Client: A methionine sits on a strand in this site, with an arginine on a nearby helix. The target is a cyanovirin-N domain-containing protein from Selaginella moellendorffii: MAFREVFFLCMLVSTLSITQACQFSRSCTDITFDRNSTVMRAICSTSNMERRNASIDVNNCVGSSNGVLDCSSNFASRCTNISFNGLNVAARCNRGDGILVSSTRNLDDCIQNVEGVLQCC

The starting nanobody, numbered sequentially rather than by an antibody scheme, is: QVQLQESGGGLVQAGGSLRLSCAASGNISSNMGMGWYRQAPGKEREFVAAITRGDKTYYADSVKGRFTISRDNAKNTVYLQMNSLKPEDTAVYYCASEGGVYWGQGTQVTVSS

Backbone model:
Amino acid sequence: MAFREVFFLCMLVSTLSITQACQFSRSCTDITFDRNSTVMRAICSTSNMERRNASIDVNNCVGSSNGVLDCSSNFASRCTNISFNGLNVAARCNRGDGILVSSTRNLDDCIQNVEGVLQCC
Amino acid sequence: QVQLQESGGGLVQAGGSLRLSCAASGNISSNMGMGWYRQAPGKEREFVAAITRGDKTYYADSVKGRFTISRDNAKNTVYLQMNSLKPEDTAVYYCASEGGVYWGQGTQVTVSS
């Protein structure tokens, strides 16, 4: 009884944590993208509200499956016409048969801020 | 759990002043880090100011010299003194803590010319 209840509570906590999007934009502002790379830069807050300069290569956090951008990796190898606008990345991506299709992904789905450090999630 | 409540917003003429308050309650510490953000219609939310547990302060460039963040630990309240207000300061102002984990409901500031 007690042992099962402890496991159940741990699973509930884990499930609640997983159901939230990574949402780096809740605590990062001044978001910019390099013109000649897939690097994103931002100013991010720690839990103590310190302000940190942070960066991440979006190619580590975004991939493509069947022409659709997802939160895997290496989308730059399968996509062209890569652009960033606000929190969105857009590209034309190989569907697997050589046909390129347009796709967009909100980076809040794929990137989190942990104590002022941007990480893939 | 942390609850944050902003107050002190309103309508003010350009060049005027307002003081916003953010009262914190719940499972809090008396000197926790807190910050202010704002969002104008059709724009992305932007950082305004923050004060850390150690009283270090940060300001957005657009507000440096005009806005001052301060704290009264006895009241668990953080203040934003806004002087020399401009129409572009018009926004909903939000208080936040824990690096953006907890947010208040916001208070409207409108600066008319």
């Amino acid at each position: 009884m007690a042992f099962r209840e402890v496991f159940f509570l741990c699973m509930l906590v884990s499930t609640l944590s997983i159901t939230q999007a990574c949402q780096f934009s809740r605590s990062c502002t001044d978001i910019t993208f390099d013109r000649n790379s897939t690097v994103m830069r931002a100013i991010c807050s720690t839990s103590n509200m310190e302000r940190r300069n942070a960066s991440i290569d979006v190619n580590n956090c975004v991939g493509s499956s069947n022409g659709v951008l997802d939160c895997s990796s290496n989308f730059a190898s399968r996509c062209t016409n890569i652009s960033f606008n606000g929190l969105n990345v857009a590209a034309r991506c190989n569907r697997g048969d050589g046909i390129l299709v347009s796709s967009t992904r909100n980076l809040d789905d794929c990137i989190q801020n942990v104590e002022g450090v941007l990480q893939c999630c | 759990q942390v609850q944050l409540q902003e107050s002190g917003g309103g309508l003010v003429q350009a060049g005027g002043s307002l003081r916003l308050s953010c009262a914190a309650s719940g499972n809090i510490s008396s000197n926790m880090g807190m910050g202010w953000y704002r969002q104008a219609p059709g724009k992305e939310r932007e950082f305004v100011a923050a004060i850390t547990r150690g009283d270090k302060t940060y300001y957005a460039d657009s507000v440096k010299g005009r806005f001052t963040i301060s704290r009264d630990n006895a009241k668990n309240t953080v203040y934003l003194q806004m002087n020399s207000l401009k129409p572009e300061d018009t926004a909903v102002y939000y208080c936040a803590s824990e690096g953006g984990v907890y947010w208040g409901q916001g208070t409207q500031v409108t600066v008319s010319s």

How do they meet?

Consultant: Every structure and binding effect here is predicted by computation, not measured. The binder's framework Y37 lies against target T29 and M49 and hydrogen-bonds to target S45, while framework F47 meets target T29 and R51. Binder R45, W103 and the CDR3 backbone gather around target R26, and CDR2 reaches target N48, E50 and R51. This design is the current lead.

Client: What does G35->Q/T52->N/Y58->F do?

Consultant: Computed binding goes down sharply, and no reliable complex emerges. In CDR2, T52 and Y58 both rest on target E50 in the current lead, and G35 in CDR1 grazes target M49. Glutamine may crowd that methionine, but the three effects cannot be separated.

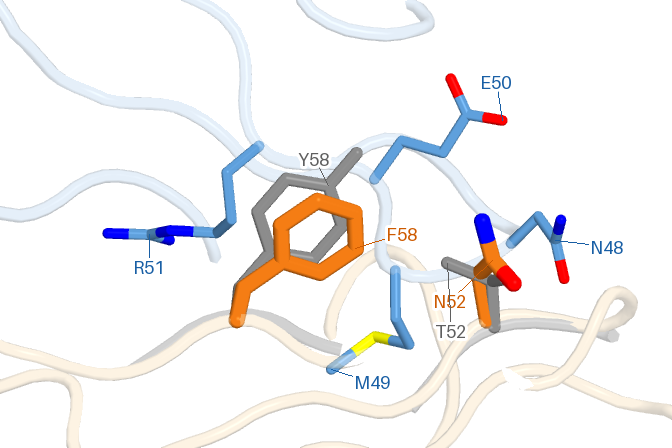
Y58->F and T52->N near target E50 and R51, with old side chains gray, new ones orange and target residues blue. The close-ups each come from a single predicted structure, whose polar contacts are dashed; only those that persist from model to model count as bonds in the text.

Client: And M32->E/G54->E/Y58->N?

Consultant: Computed binding goes far down, with no dependable placement. Neither M32 in CDR1 nor G54 in CDR2 has a steady contact to lose. Asparagine removes a ring lying against target E50 and R51, though that need not be the cause.

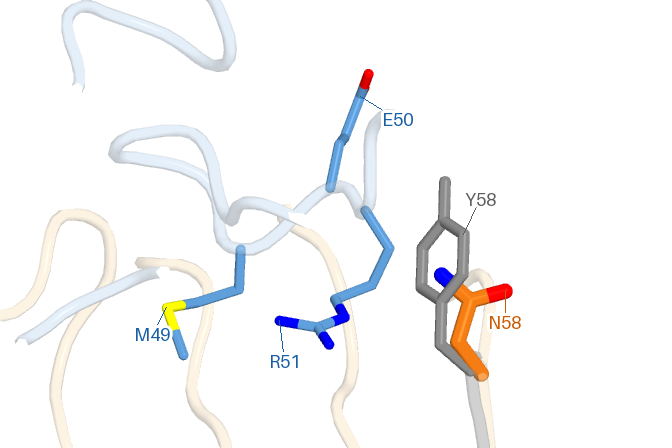
Y58->N beside target M49, E50 and R51.

Client: What about G35->L/Y58->I/G100->I?

Consultant: Computed binding goes down steeply, leaving the docking uncertain. G100 in CDR3 hydrogen-bonds through its backbone to target R26, and a branched side chain could disfavor the shape that bond needs.

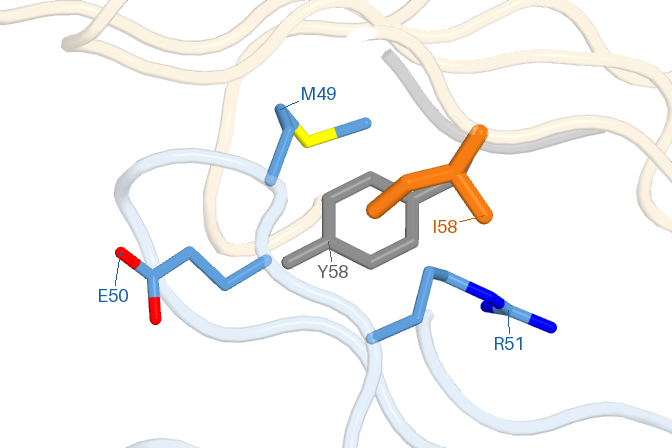
Y58->I near target M49, E50 and R51.

Client: How does G54->E/E98->N/V101->R fare?

Consultant: Computed binding goes up, making this the current lead. E54 gains a hydrogen bond to target N48, whose amide suits a carboxylate partner. In CDR3, N98 only skims target T46, S47 and M49, as glutamate did. R101 lacks valine's backbone bond to target R26, and binder R45 loses its bond there too. The E54 bond plausibly helps, but no variant isolates it.

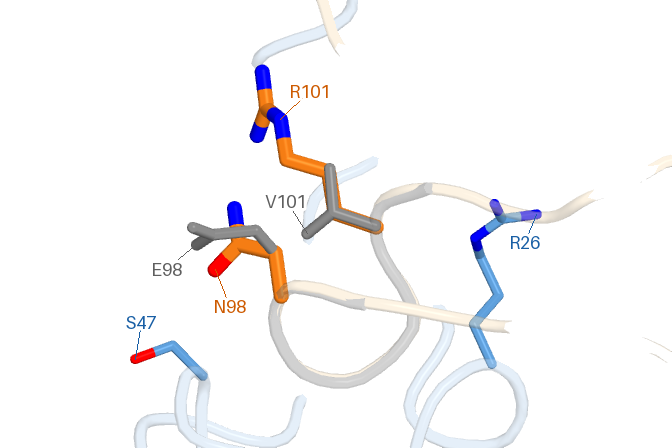
E98->N and V101->R with target R26 and S47.

Client: What comes of A50->I/E54->T/G100->L?

Consultant: Computed binding goes down heavily, without a trustworthy structure. Threonine may be too short to keep E54's bond to target N48. The other substitutions add bulk where A50 in CDR2 brushes target M49 and G100 bonds to target R26.

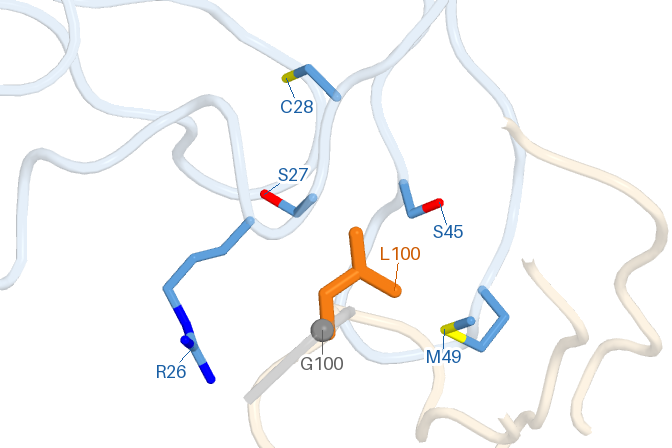
G100->L near target R26, S27 and M49.

Client: And G35->R/G99->L/G100->L?

Consultant: Computed binding goes a long way down, and the binder finds no settled position. G99 in CDR3 lightly touches target R26, S27, S45 to S47 and M49. Replacing three glycines near the target may cost both room and flexibility.

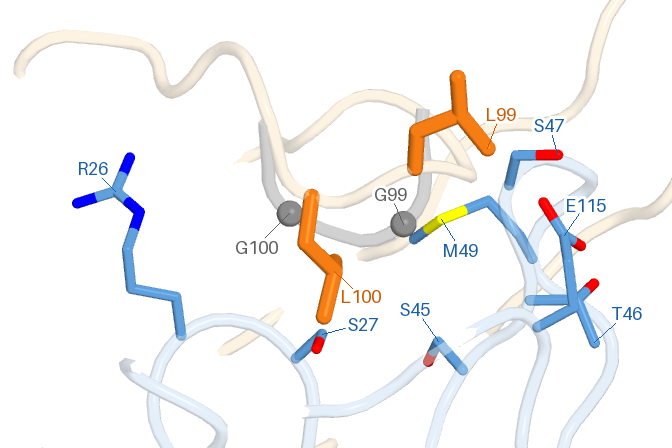
G99->L and G100->L near target R26, T46 and S47.

Client: What about M34->I/R53->K/G99->T?

Consultant: Computed binding goes down by a wide margin, with the arrangement unresolved. M34 in CDR1 has only a faint contact with target M49. R53 in CDR2 rests on target N48 and bonds to it through the backbone, which lysine could also do, so the contacts leave this unexplained.

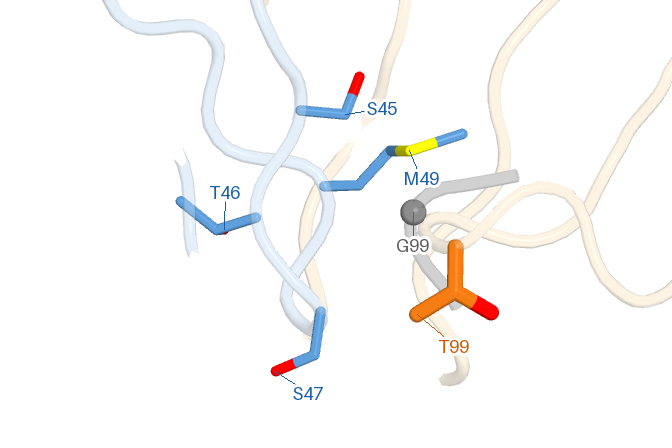
G99->T beside target S45, T46, S47 and M49.

Client: How about Y58->V/S97->A/N98->Q?

Consultant: Computed binding goes down greatly, and no credible pose remains. Valine offers less surface than tyrosine to target E50 and R51. The two CDR3 substitutions are modest, at positions that just brush target M49, and may act through loop shape.

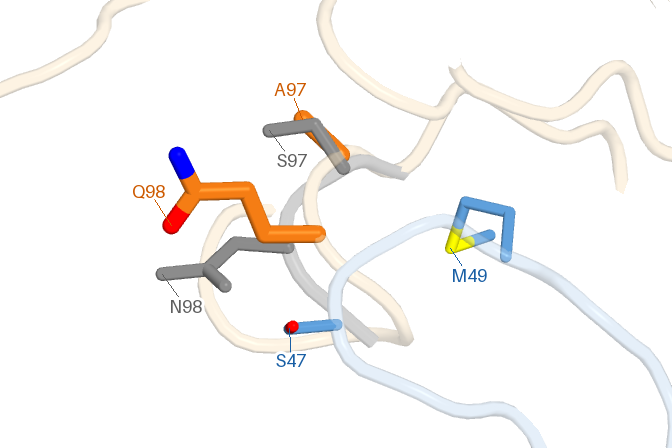
N98->Q and S97->A near target S47 and M49.

Client: What does G33->Y/I51->V/Y58->D give?

Consultant: Computed binding goes sharply down, with no convincing fit. G33 in CDR1 and I51 in CDR2 both skirt target N48 and M49, where a tyrosine may lack space. D58 could also bring a negative charge close to target E50.

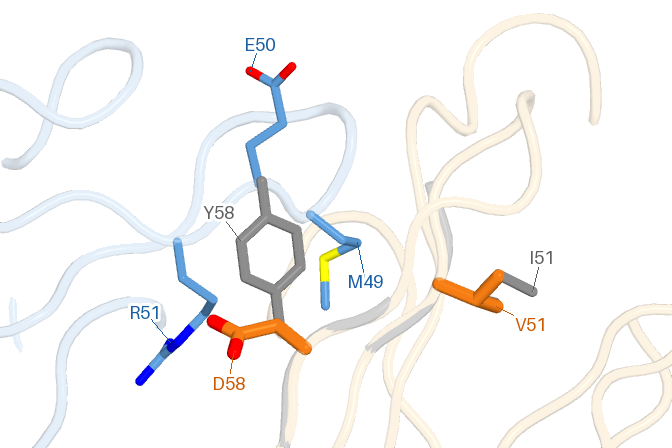
Y58->D and I51->V near target M49, E50 and R51.

Client: And G33->S/R53->K/G99->D?

Consultant: Computed binding goes down substantially, and the complex is ill-defined. All three positions border the target stretch from S45 to M49. Even serine may be awkward at binder position 33, and burying aspartate at 99 could be costly.

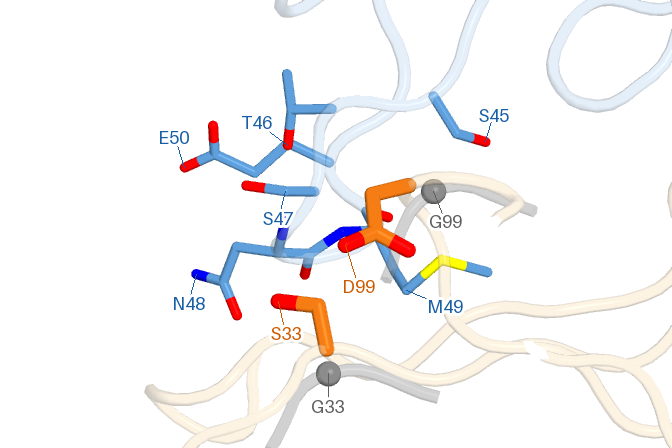
G99->D and G33->S along target S45 to E50.

Client: What happens with G33->D/M34->V/N98->G?

Consultant: Computed binding goes far down, with no firm orientation. The original residues make only glancing contacts, each including target M49, so altered loop conformation seems likelier than a lost bond.

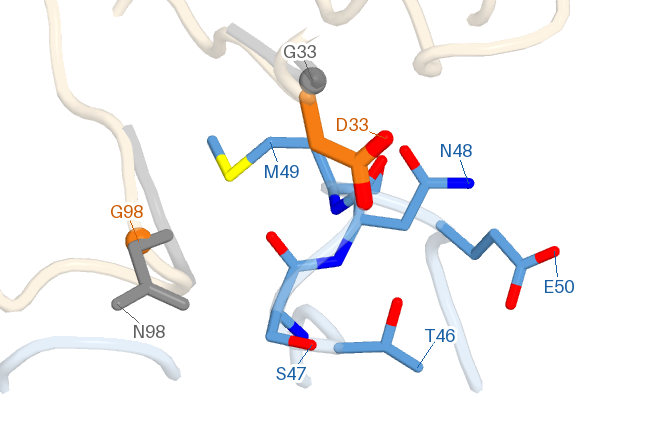
N98->G and G33->D along target T46 to E50.

Client: And T52->I/S97->E/N98->R?

Consultant: Computed binding goes down markedly, and the pose cannot be trusted. Isoleucine removes a hydroxyl beside target E50, while two larger, charged side chains arrive near hydrophobic target M49. Either could be unfavorable.

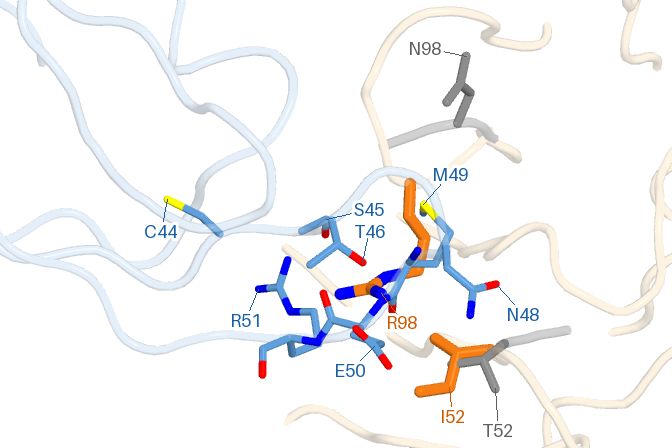
N98->R and T52->I near target T46, M49 and E50.

Client: What about R53->Q/Y58->Q/G99->Q?

Consultant: Computed binding stays about level, so the current lead stands. Q53 keeps the backbone bond to target N48 but stops resting against it. Q58 leaves target E50, yet stays against target R51 and bonds to its backbone. Q99 pairs backbones with target T46, lies against target T46, S47, N113 and V114, and bonds to the backbones of target N113 and E115. Gains and losses may cancel, but evidently neither Y58 nor G99 is indispensable.

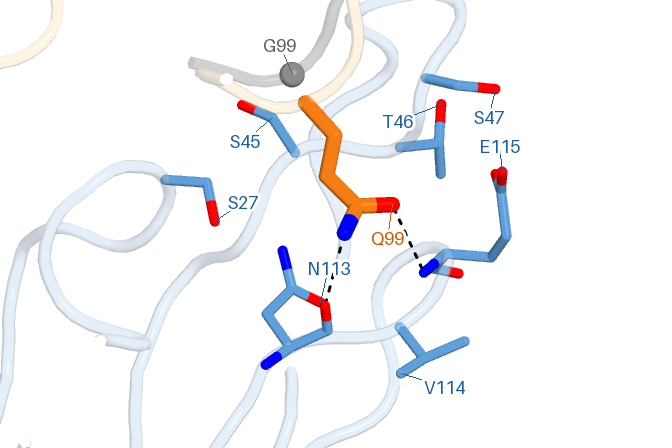
G99->Q with target T46, S47, N113, V114 and E115.

Client: How does Y58->H/N98->L/R101->M do?

Consultant: Computed binding goes down steeply, with no reliable docking. Histidine keeps a ring at the position facing target E50 and R51, and N98 and R101 have only marginal contacts to lose. The contacts offer no clear reason.

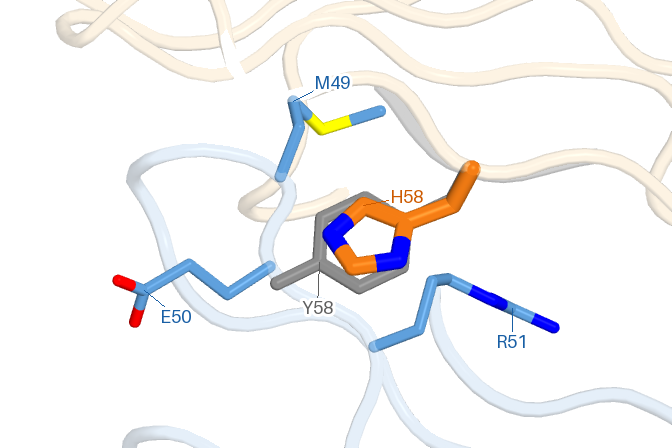
Y58->H beside target M49, E50 and R51.

Client: And A50->I/T52->Y/S97->T?

Consultant: Computed binding goes down a great deal, leaving the placement in doubt. Every side chain grows, two next to target M49 and one against target E50, so crowding along that strand is a reasonable guess.

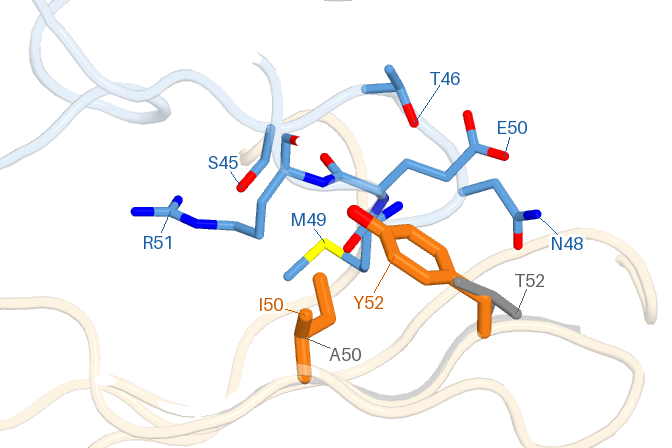
T52->Y and A50->I near target M49, E50 and R51.

Client: What does N31->L/M32->E/Y58->N do?

Consultant: Computed binding goes up, and this becomes the current lead. E32 lies against target S47 and hydrogen-bonds to it, where methionine had no steady contact. Binder G33 gains backbone bonds to target S47 and N48, and binder A50 settles against target M49. N58 only grazes target R51, binder T52 leaves target E50, and L31 in CDR1, like the asparagine before it, has no lasting contact. A closer hold on the target loop seems to outweigh those losses.

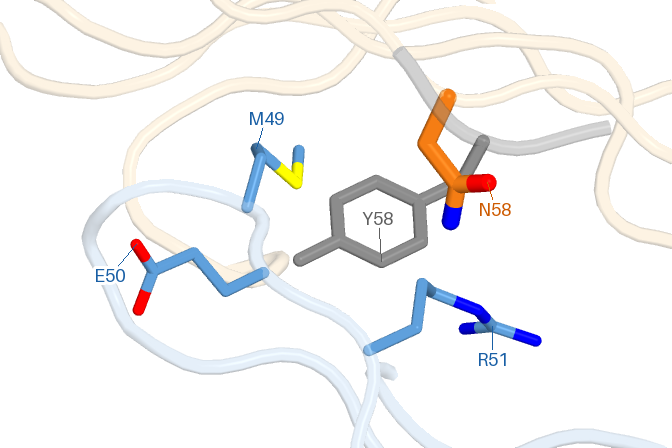
Y58->N near target M49, E50 and R51.

Client: Which design is best overall?

Consultant: That one, with computed binding far above the start and a confidently modelled interface. It carries N31->L/M32->E/G54->E/Y58->N/E98->N/V101->R. Three of these, M32->E/G54->E/Y58->N, fare poorly together on the starting sequence, so their value apparently depends on the others. Its sequence is: QVQLQESGGGLVQAGGSLRLSCAASGNISSLEGMGWYRQAPGKEREFVAAITREDKTNYADSVKGRFTISRDNAKNTVYLQMNSLKPEDTAVYYCASNGGRYWGQGTQVTVSS

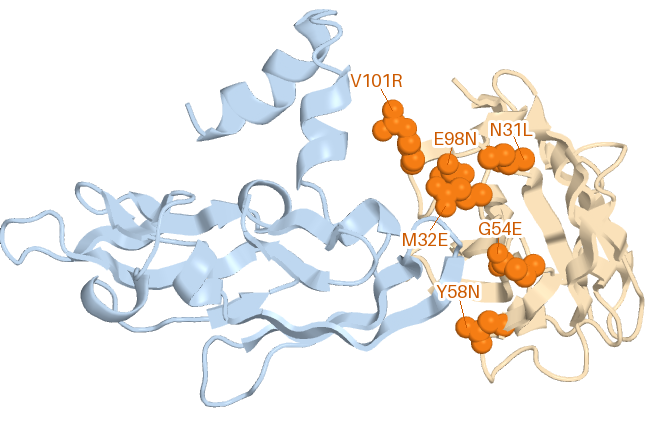
The final complex, with the target pale blue, the binder pale orange and side chains that differ from the start as orange spheres.

Client: So what does this target want from a binder?

Consultant: The predictions favor hydrogen bonds to the target loop at S47 and N48, from glutamates at binder positions 32 and 54 and the backbones of G33, R53 and G99, with T52 resting alongside. They favor a small A50 against target M49. Around target R26, they keep W103 for packing, R45 for bonds to the target backbone and G100 for its own backbone bond. Aromatic Y37 and F47 cover target T29 and R51 respectively, with Y37 also bonding to target S45.

Position 58 can take an amide in the right company, and 99 can take glutamine. The predictions argue against replacing G33, G35 or G100, or enlarging A50, though each warning rests on combined substitutions.